# Antibody Fv variants against flagellar assembly factor FliW

Target, bacterial FliW: MKIATKYHGDIEIHEKDIVRFEQGIPGFLEEKQFVLLPLEDTPFIILQSVNTPALGFVLIEPFSYFPTYEIDLDDNTLEQLQITGEQDVALYVILTVADPFDDTTANLQAPIVINVHKRLGKQVILTNTNYKTKHRLFPEKVAK

Starting Fv, numbered sequentially along each chain: VH: QITLKESGPTLVKPTQTLTLTCTVSGFSLTKRLVHWIRQPPGKALEWLGVIITPDFKFYNAAFMSRLTITKDNSKNQVVLTMNNMDPVDTATYYCARFIKDKYAFYYWGQGTLVTVSS VL: DIQMTQSPSSLSASVGDRVTITCKASQDISNNLAWYQQKPGKAPKLLIYDASNRATGVPDRFSGSGYGTDFTFTISSLQPEDIATYFCQQHLLMLITFGQGTKLEIK

The predicted pose of the binder on its target:
């Protein structure tokens, strides 16, 4: 099927590539079908709405940039996503892209969790952690 | 055969705006990114920036207030605009492209020297 | 934002010598480092990417190593055509910084 996208123009996707967010995403509860689209030559991945071309979240894989990042998924999330082991799980975080880009932050408190085999996804709001919604990707500049 | 070529004025007066064009061939600007880089005579290379889309771009913070990069995928062109030029902006300006997904510049234009002088 | 400090700033060596140049990053950049050769009046030429991988067409005498903040570039046996400036480049999330360069001369 063909879709229009925010960053990739008009593309063709396969239904098997669609990830279902049965509860939508906070702020976008009616958006239930997404596809993951890498941006070539960049570390960024776009979580692109199938139905809304202007809606695409900029993602990174957090472990490369926050090496100590780890989460525990509660039983409700494991059931909703039909997760049976770590091999089912892909983990991403949404960026709030800034201008200048040096001020860009990542939402470590609410990762995107995907069962890659079942193609089910959810934005999970973590509790009982010190993670915040705006973690800097780049160190703050040191005045000299 | 992948090529990049910079074109535009070689002499600019202080306070004027510089516009340079990088014309590419052998690849699509929808699939690969072209960066702007400059080198003042006898000095280090300075990365200027890159554009993915009008809403998603990366500029060196030291130049962002006067720097704009645009591209036209159908014309195979990436355009650098730098406002309020000063003699310290005298440099050779390059456009360059990564090896596919390897964040290292294998492909370079030959460069164009821009002199800022009254 | 990431500073790259290159050492030495200039170097004089004889043909056949082993030459070593270093780069130090102001923070951990993993292996995201490249090395370039630049001859007067020419665009830079990529030699090494991902800290240790030779680019296509680069002779075996050129090598790189390192991880994290400390990186080394080596010419195992200096040749006359290796007269150039050598510099490193880092990448972190699309933001790019170059080292100031090392001018290499044959004595």
């Amino acid at each position: 099927m063909k879709i229009a996208t925010k960053y990739h123009g008009d593309i063709e996707i396969h239904e098997k590539d669609i990830v279902r967010f049965e509860q939508g995403i906070p702020g976008f509860l009616e958006e239930k079908q997404f596809v993951l689209l890498p941006l070539e030559d960049t570390p960024f991945i776009i979580l692109q709405s199938v139905n809304t071309p202007a809606l695409g979240f900029v993602l990174i894989e957090p472990f490369s940039y926050f090496p100590t990042y780890e989460i525990d998924l509660d039983d409700n999330t494991l059931e909703q996503l039909q997760i049976t082991g770590e091999q089912d799980v892909a983990l991403y975080v949404i960026l709030t892209v800034a201008d200048p880009f040096d001020d860009t932050t990542a939402n470590l408190q609410a990762p995107i969790v995907i069962n890659v085999h079942k193609r089910l996804g959810k934005q999970v709001i973590l509790t009982n952690t010190n993670y915040k919604t705006k973690h800097r990707l780049f160190p703050e500049k040191v005045a000299k | 055969q992948i090529t990049l070529k910079e074109s535009g004025p070689t002499l600019v007066k202080p306070t004027q705006t510089l516009t340079l064009t990088c014309t590419v061939s052998g690849f699509s600007l929808t699939k690969r990114l072209v960066h702007w880089i400059r080198q003042p005579p006898g000095k280090a290379l300075e990365w200027l920036g890159v554009i993915i889309t009008p809403d998603f771009k990366f500029y060196n913070a030291a130049f962002m207030s006067r720097l704009t990069i645009t591209k036209d995928n159908s014309k195979n062109q990436v355009v650098l605009t730098m406002n309020n030029m000063d003699p310290v902006d005298t440099a050779t300006y390059y456009c360059a492209r990564f090896i596919k997904d390897k964040y290292a510049f294998y492909y370079w234009g030959q460069g164009t020297l821009v002199t800022v002088s009254s | 934002d990431i500073q790259m400090t290159q050492s030495p700033s200039s170097l004089s060596a004889s043909v056949g010598d082993r030459v070593t140049i270093t780069c130090k990053a102001s923070q951990d950049i993993s292996n995201n480092l490249a090395w370039y050769q630049q001859k007067p009046g020419k665009a830079p030429k990529l030699l090494i990417y991902d800290a240790s991988n030779r680019a296509t067409g680069v002779p075996d005498r050129f090598s790189g190593s390192g991880y994290g903040t400390d990186f080394t570039f080596t010419i195992s046996s200096l040749q006359p055509e290796d007269i150039a400036t050598y510099f490193c480049q880092q990448h972190l999330l699309m933001l790019i910084t170059f080292g100031q360069g090392t001018k290499l001369e044959i004595k």

All structures and binding outcomes here are computational predictions, and none has been measured.

## 1. Light Asn32Met and Leu92Phe

Light Asn32, in CDR-L1, has no steady contact with FliW, while light Leu92, in CDR-L3, rests against target Tyr65 and Phe138. With Met and Phe in their places, the variant ranks higher than the starting design and becomes the reference, on which further edits are made.

Light Met32 reaches target Ser64 and Tyr65, and light Phe92 keeps the leucine's partners. Fuller nonpolar cover of Tyr65 may explain the gain, though the two edits cannot be separated here.

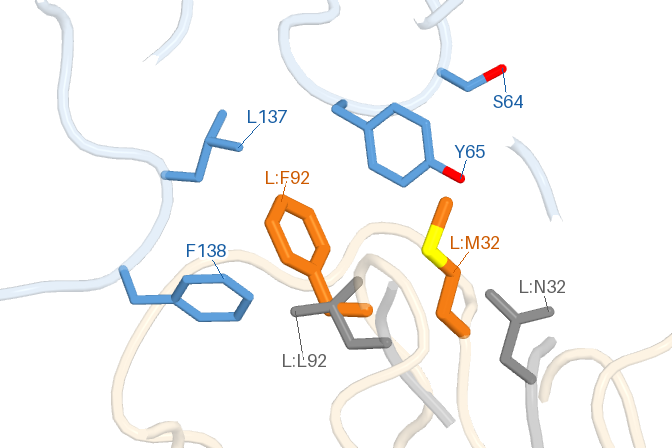
Light Leu92Phe and Asn32Met near target Ser64, Tyr65, Leu137 and Phe138, with old side chains gray, new ones orange and target residues blue. The close-ups each come from a single predicted structure, whose polar contacts are dashed; the text follows the consensus of the predictions, so the two can differ.

## 2. Heavy Leu33Tyr and Tyr103Gln, light Gln27Ile

Heavy Leu33 (CDR-H1) contacts target Asp41 through packing and a backbone hydrogen bond. Heavy Tyr103 (CDR-H3) covers target Thr42 and Pro43 and hydrogen-bonds to the Thr42 backbone. Light Gln27 (CDR-L1) bonds to the backbone of target Leu137 and touches Pro139. The variant ranks far lower.

Heavy Tyr33 meets target Glu40 and Thr42 instead, heavy Gln103 has no steady partner, and light Ile27 keeps only Pro139. Losing the hydrogen bonds at these positions probably outweighs new salt bridges to target Asp41.

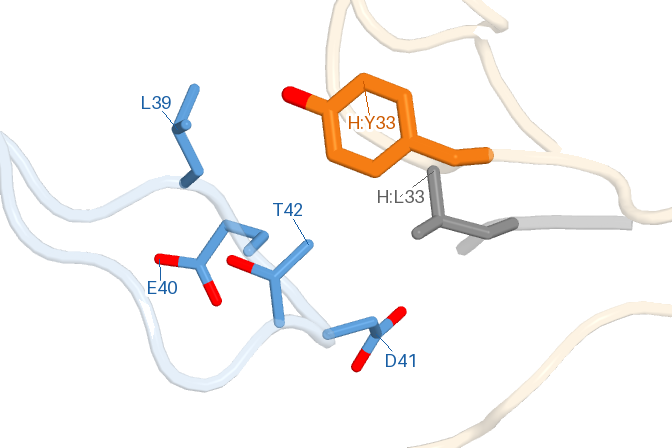
Heavy Leu33Tyr beside target Leu39, Glu40, Asp41 and Thr42.

## 3. Heavy Asp55Arg, light Ala55Leu

Heavy Asp55 (CDR-H2) lies against target Tyr7, and light Ala55 (CDR-L2) makes no lasting contact. The ranking is essentially unchanged, so neither edit is kept.

The longer heavy Arg55 touches target Lys6 as well as Tyr7, while light Leu55 remains unengaged. The added contact appears to be worth little in this setting.

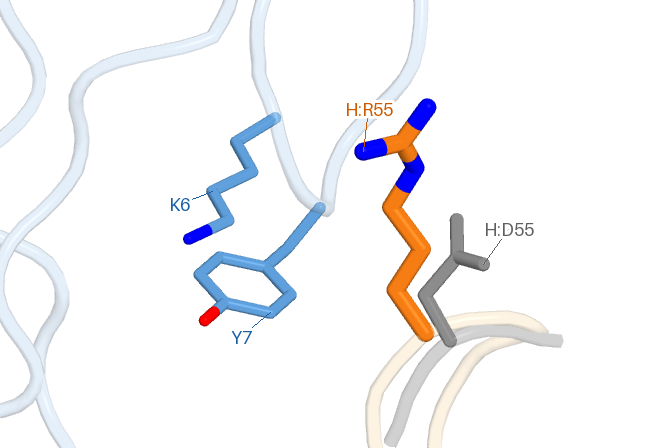
Heavy Asp55Arg beside target Lys6 and Tyr7.

## 4. Heavy Arg32Tyr and Phe56Glu, light Met32Asn

Heavy Arg32 (CDR-H1) touches target Asp41, and heavy Phe56 (CDR-H2) sits among target Tyr7, Leu39, Phe44, Val58 and Val97. Light Met32 contacts target Ser64 and Tyr65. This combination ranks far lower than the reference.

The Fv cannot be placed reliably on FliW, so its new contacts are unknown. A carboxylate in a hydrophobic patch is a plausible cause, but the other edits may contribute.

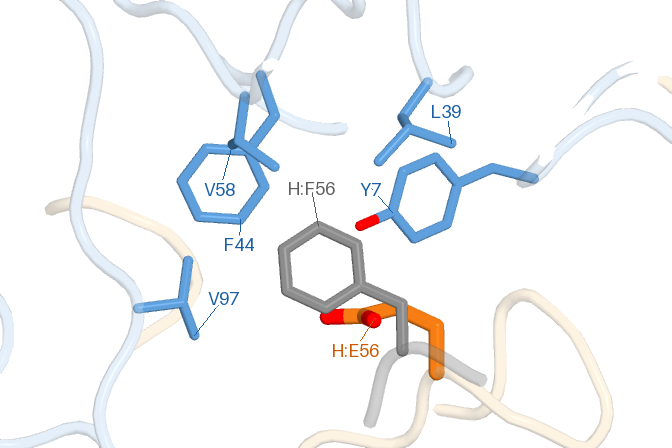
Heavy Phe56Glu with target Tyr7, Leu39, Phe44, Val58 and Val97.

## 5. Heavy Asp55Arg and Phe56Leu

Both original CDR-H2 residues touch target Tyr7, and heavy Phe56 also spans the hydrophobic patch around target Phe44. The variant ranks about level with the reference, which remains variant 1.

Heavy Arg55 and Leu56 each contact only Tyr7. The ring's wider reach therefore seems dispensable, at least with a nonpolar replacement and arginine alongside.

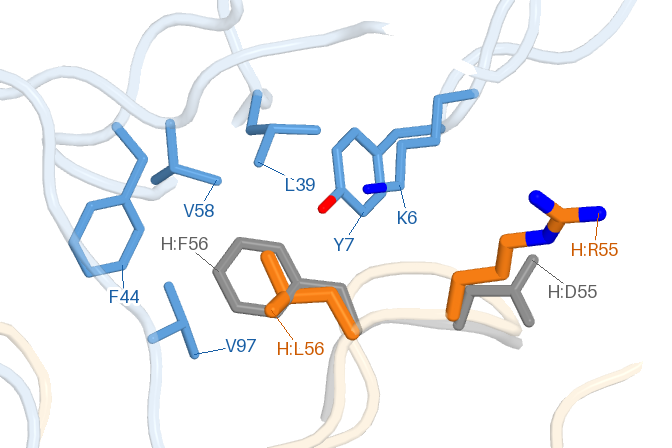
Heavy Phe56Leu and Asp55Arg with target Lys6, Tyr7, Leu39 and Phe44.

## 6. Heavy Ile52Phe, Phe56Trp and Phe58Thr

In CDR-H2, heavy Ile52 touches target Leu39 and Thr42, heavy Phe56 occupies the patch beside target Tyr7, and heavy Phe58 meets target Phe44 and Phe101. Together the edits leave the ranking about where it was, and none is retained.

Heavy Phe52 trades target Leu39 for Phe44, heavy Trp56 keeps the old ring's partners, and heavy Thr58 holds only Phe101. The surface may tolerate several packing arrangements, or gains and losses may cancel.

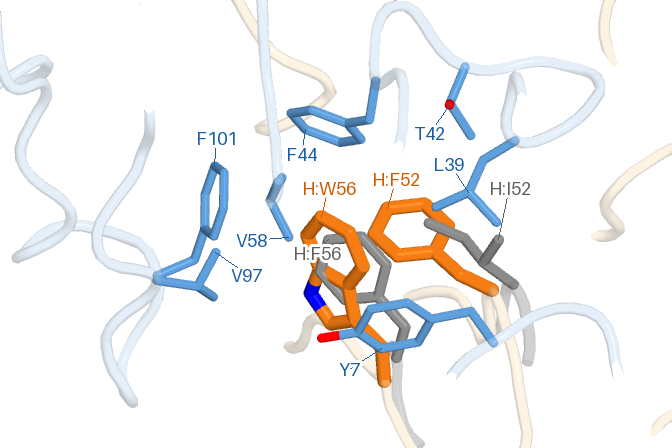
Heavy Phe56Trp and Ile52Phe among target Tyr7, Leu39, Thr42, Phe44 and Phe101.

## 7. Heavy Asp55Arg, Phe56Leu and Phe58Ile

Heavy Asp55 and Phe56 share target Tyr7, while heavy Phe58 leans on target Phe44 and Phe101. The variant ranks higher, and all three edits enter the new reference.

Heavy Arg55 touches target Lys6 and Tyr7 and hydrogen-bonds to the Lys6 backbone. Heavy Leu56 keeps Tyr7, and heavy Ile58 keeps both phenylalanines. Nearby, heavy Ile52 gains target Phe44 and light Leu93 gains target Phe101. Only Ile58 distinguishes this design from variant 5, so it makes the difference in this background, perhaps because a smaller branched side chain lets its neighbours settle closer.

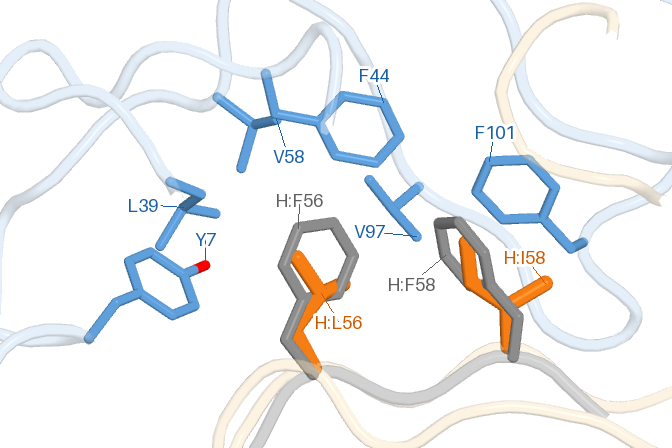
Heavy Phe56Leu and Phe58Ile with target Tyr7, Leu39, Phe44 and Phe101.

## 8. Heavy Phe98Lys, light Met32Ser

Heavy Phe98 (CDR-H3) only grazes target Asp41, and light Met32 rests on target Tyr65. Against the new reference, this pair of edits ranks lower.

Heavy Lys98 hydrogen-bonds to the Asp41 backbone, but light Ser32 makes no steady contact, and heavy Arg32 loses its salt bridge to target Glu40. The new bond probably fails to repay these losses.

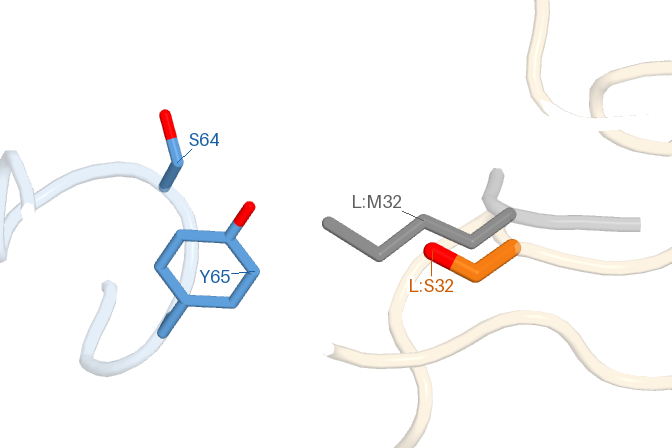
Light Met32Ser beside target Ser64 and Tyr65.

## 9. Heavy Ile58Phe, light Phe92Leu

Heavy Ile58 contacts target Phe44 and Phe101, and light Phe92 contacts target Tyr65, Leu137 and Phe138. With both returned to their starting residues, the variant ranks far lower.

Heavy Phe58 keeps the same partners, but heavy Ile52 and light Leu93 lose target Phe44, and light Leu92 does not reach Leu137. Variant 5 differs only in having light Phe92 and fares better, which suggests that the aromatic ring there matters in its own right.

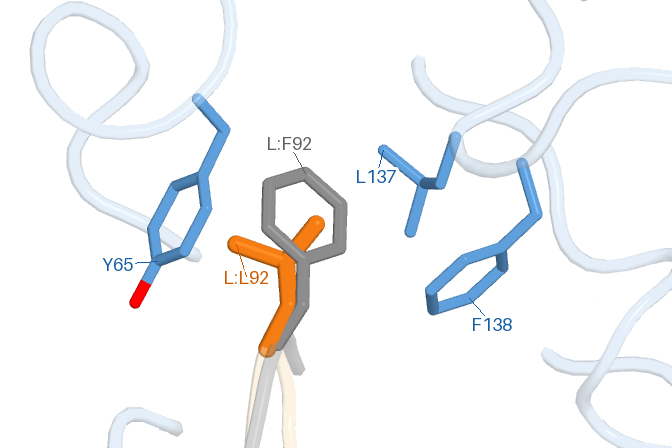
Light Phe92Leu with target Tyr65, Leu137 and Phe138.

## 10. Heavy Phe98Leu, light Met32Tyr

Heavy Phe98 makes marginal contact with target Asp41, whereas light Met32 lies against target Tyr65. The edited design ranks far lower.

Heavy Leu98 stays marginal, and light Tyr32 merely brushes target Ser64 and Tyr65. The Fv shifts, and light Leu93 loses target Phe44 and Phe101. A rigid ring may fit less well than flexible methionine, although heavy Phe98 could also support the loop's shape.

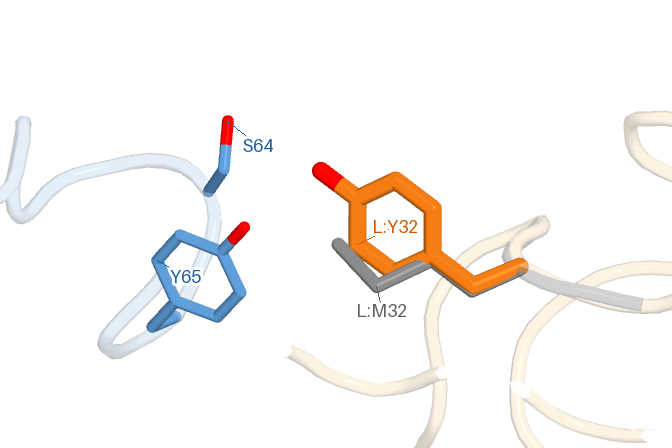
Light Met32Tyr beside target Ser64 and Tyr65.

## 11. Heavy Arg55Gly, Leu56Glu and Ile58Phe

Heavy Arg55 engages target Lys6 and Tyr7, heavy Leu56 touches Tyr7, and heavy Ile58 meets target Phe44 and Phe101. Replacing all three gives a far lower rank.

Heavy Gly55 loses the arginine's contacts, heavy Glu56 stays against Tyr7, and heavy Phe58 keeps its partners while heavy Ile52 loses Phe44. Since variant 5 also carries Phe58, the other edits probably add to the cost, through a looser loop or a charge beside nonpolar surface.

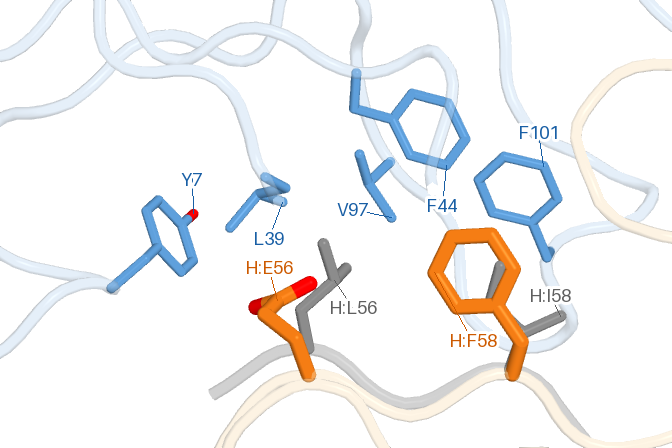
Heavy Ile58Phe and Leu56Glu with target Tyr7, Leu39, Phe44, Val97 and Phe101.

## 12. Heavy Ile52Val, light Gln27Val

Heavy Ile52 touches target Leu39, Thr42 and Phe44. Light Gln27 hydrogen-bonds to the backbone of target Leu137 and lies against Pro139. With valine at both sites, the variant ranks lower.

The shorter heavy Val52 misses Phe44, and light Val27 keeps Pro139 without the hydrogen bond. Light Leu93 also loses target Phe44 and Phe101. Either thinner packing or the missing bond could account for the drop.

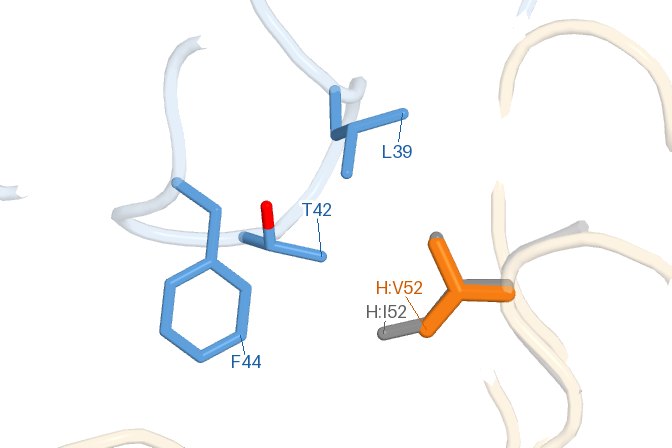
Heavy Ile52Val with target Leu39, Thr42 and Phe44.

## 13. Heavy Lys31His, Leu33Asp and Ile52Met

Heavy Lys31 (CDR-H1) skims target Glu40 and Asp41, heavy Leu33 has packing and a backbone hydrogen bond with Asp41, and heavy Ile52 covers target Leu39, Thr42 and Phe44. The variant ranks far lower.

No dependable model of the complex emerges. Repulsion between heavy Asp33 and the acidic target loop, compounded by removing a lysine, is a reasonable guess that contacts cannot confirm.

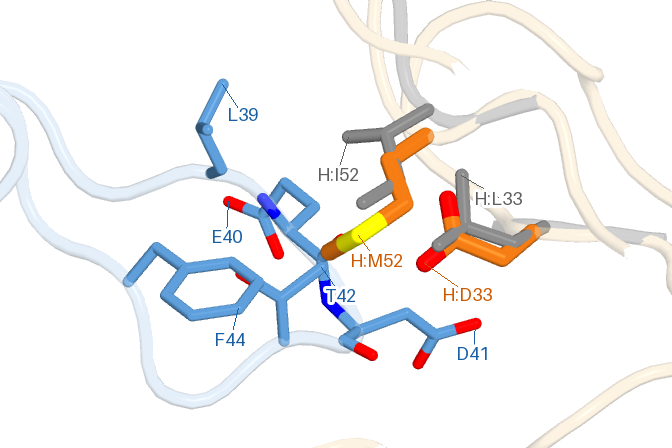
Heavy Ile52Met and Leu33Asp, laid onto the reference pose, with target Leu39, Glu40, Asp41, Thr42 and Phe44.

## 14. Heavy Leu33Ala, Ile58Phe and Tyr103Arg

Heavy Leu33 and Tyr103 hold the target loop from Asp41 to Pro43, and heavy Ile58 contacts target Phe44 and Phe101. These edits also rank far lower.

Heavy Ala33 only grazes target Glu40 and Thr42, heavy Arg103 finds no stable partner, and heavy Phe58 adds target Val97. Heavy Arg97 gains a salt bridge to target Asp41 but, as in variant 2, charge pairing seems a poor substitute for close fit against this loop.

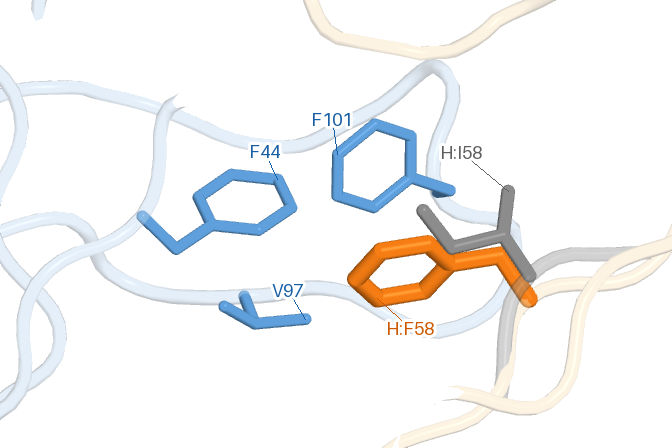
Heavy Ile58Phe with target Phe44, Val97 and Phe101.

## 15. Heavy Asp101Lys, light Gln27Tyr and Leu93Tyr

Heavy Asp101 (CDR-H3) sits near the like charges of target Glu40 and Asp41, and light Gln27 bonds to the target Leu137 backbone. Light Leu93 (CDR-L3) nestles among target Phe44, Ile60, Tyr65, Phe101, Leu137 and Phe138. The variant ranks far lower, leaving the reference in place.

Heavy Lys101 hardly reaches the acidic pair, light Tyr27 retains only target Pro139, and light Tyr93 loses Phe44 and Phe101. Any relief of repulsion is probably outweighed by the lost packing and hydrogen bond.

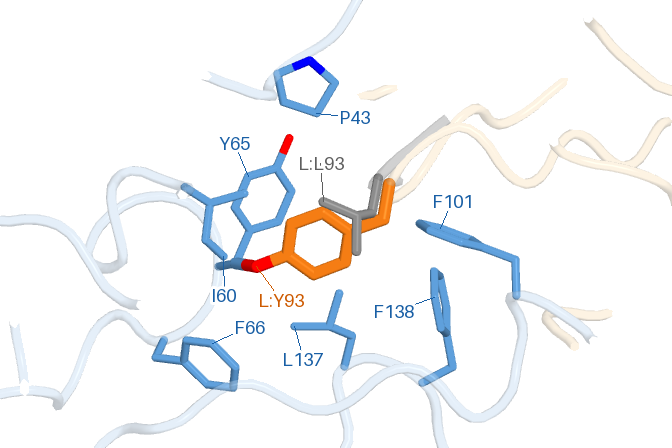
Light Leu93Tyr among target Ile60, Tyr65, Phe101, Leu137 and Phe138.

## The final design and what FliW favors

Variant 7 is the best design overall and ranks far higher than the start, with a confidently predicted interface. It carries heavy Asp55Arg, Phe56Leu and Phe58Ile with light Asn32Met and Leu92Phe.

Final Fv: VH: QITLKESGPTLVKPTQTLTLTCTVSGFSLTKRLVHWIRQPPGKALEWLGVIITPRLKIYNAAFMSRLTITKDNSKNQVVLTMNNMDPVDTATYYCARFIKDKYAFYYWGQGTLVTVSS VL: DIQMTQSPSSLSASVGDRVTITCKASQDISNMLAWYQQKPGKAPKLLIYDASNRATGVPDRFSGSGYGTDFTFTISSLQPEDIATYFCQQHFLMLITFGQGTKLEIK

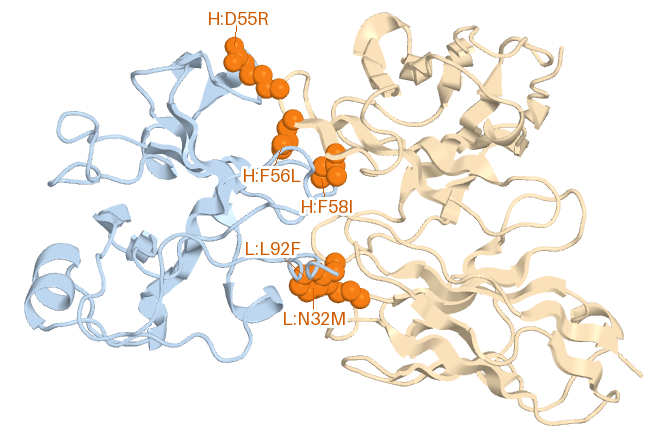
The whole final complex, with FliW pale blue, the Fv pale orange and side chains that differ from the start as orange spheres.

The predictions favor well-fitted nonpolar cover of target Phe44, Tyr65, Phe101 and Phe138. The clearest preferences are for branched isoleucine at heavy 58 and aromatic phenylalanine at light 92. Combined edits also support light Met32, light Leu93 and heavy Ile52, while light Met94 and Leu95 complete this surface but are untested. Heavy 56 accepts Phe, Leu or Trp in the combinations tried, and heavy Arg55 shows no clear benefit of its own.

At the edges, the predictions favor hydrogen bonds involving backbone atoms: heavy Leu33 with target Asp41, heavy Tyr103 with target Thr42, and light Gln27 with target Leu137. They disfavor giving these up, even for extra salt bridges to the acidic loop. Acidic residues at heavy 33 or 56, small polar residues or tyrosine at light 32, and tyrosine at light 93 also appear best avoided, though each is tested only alongside other edits.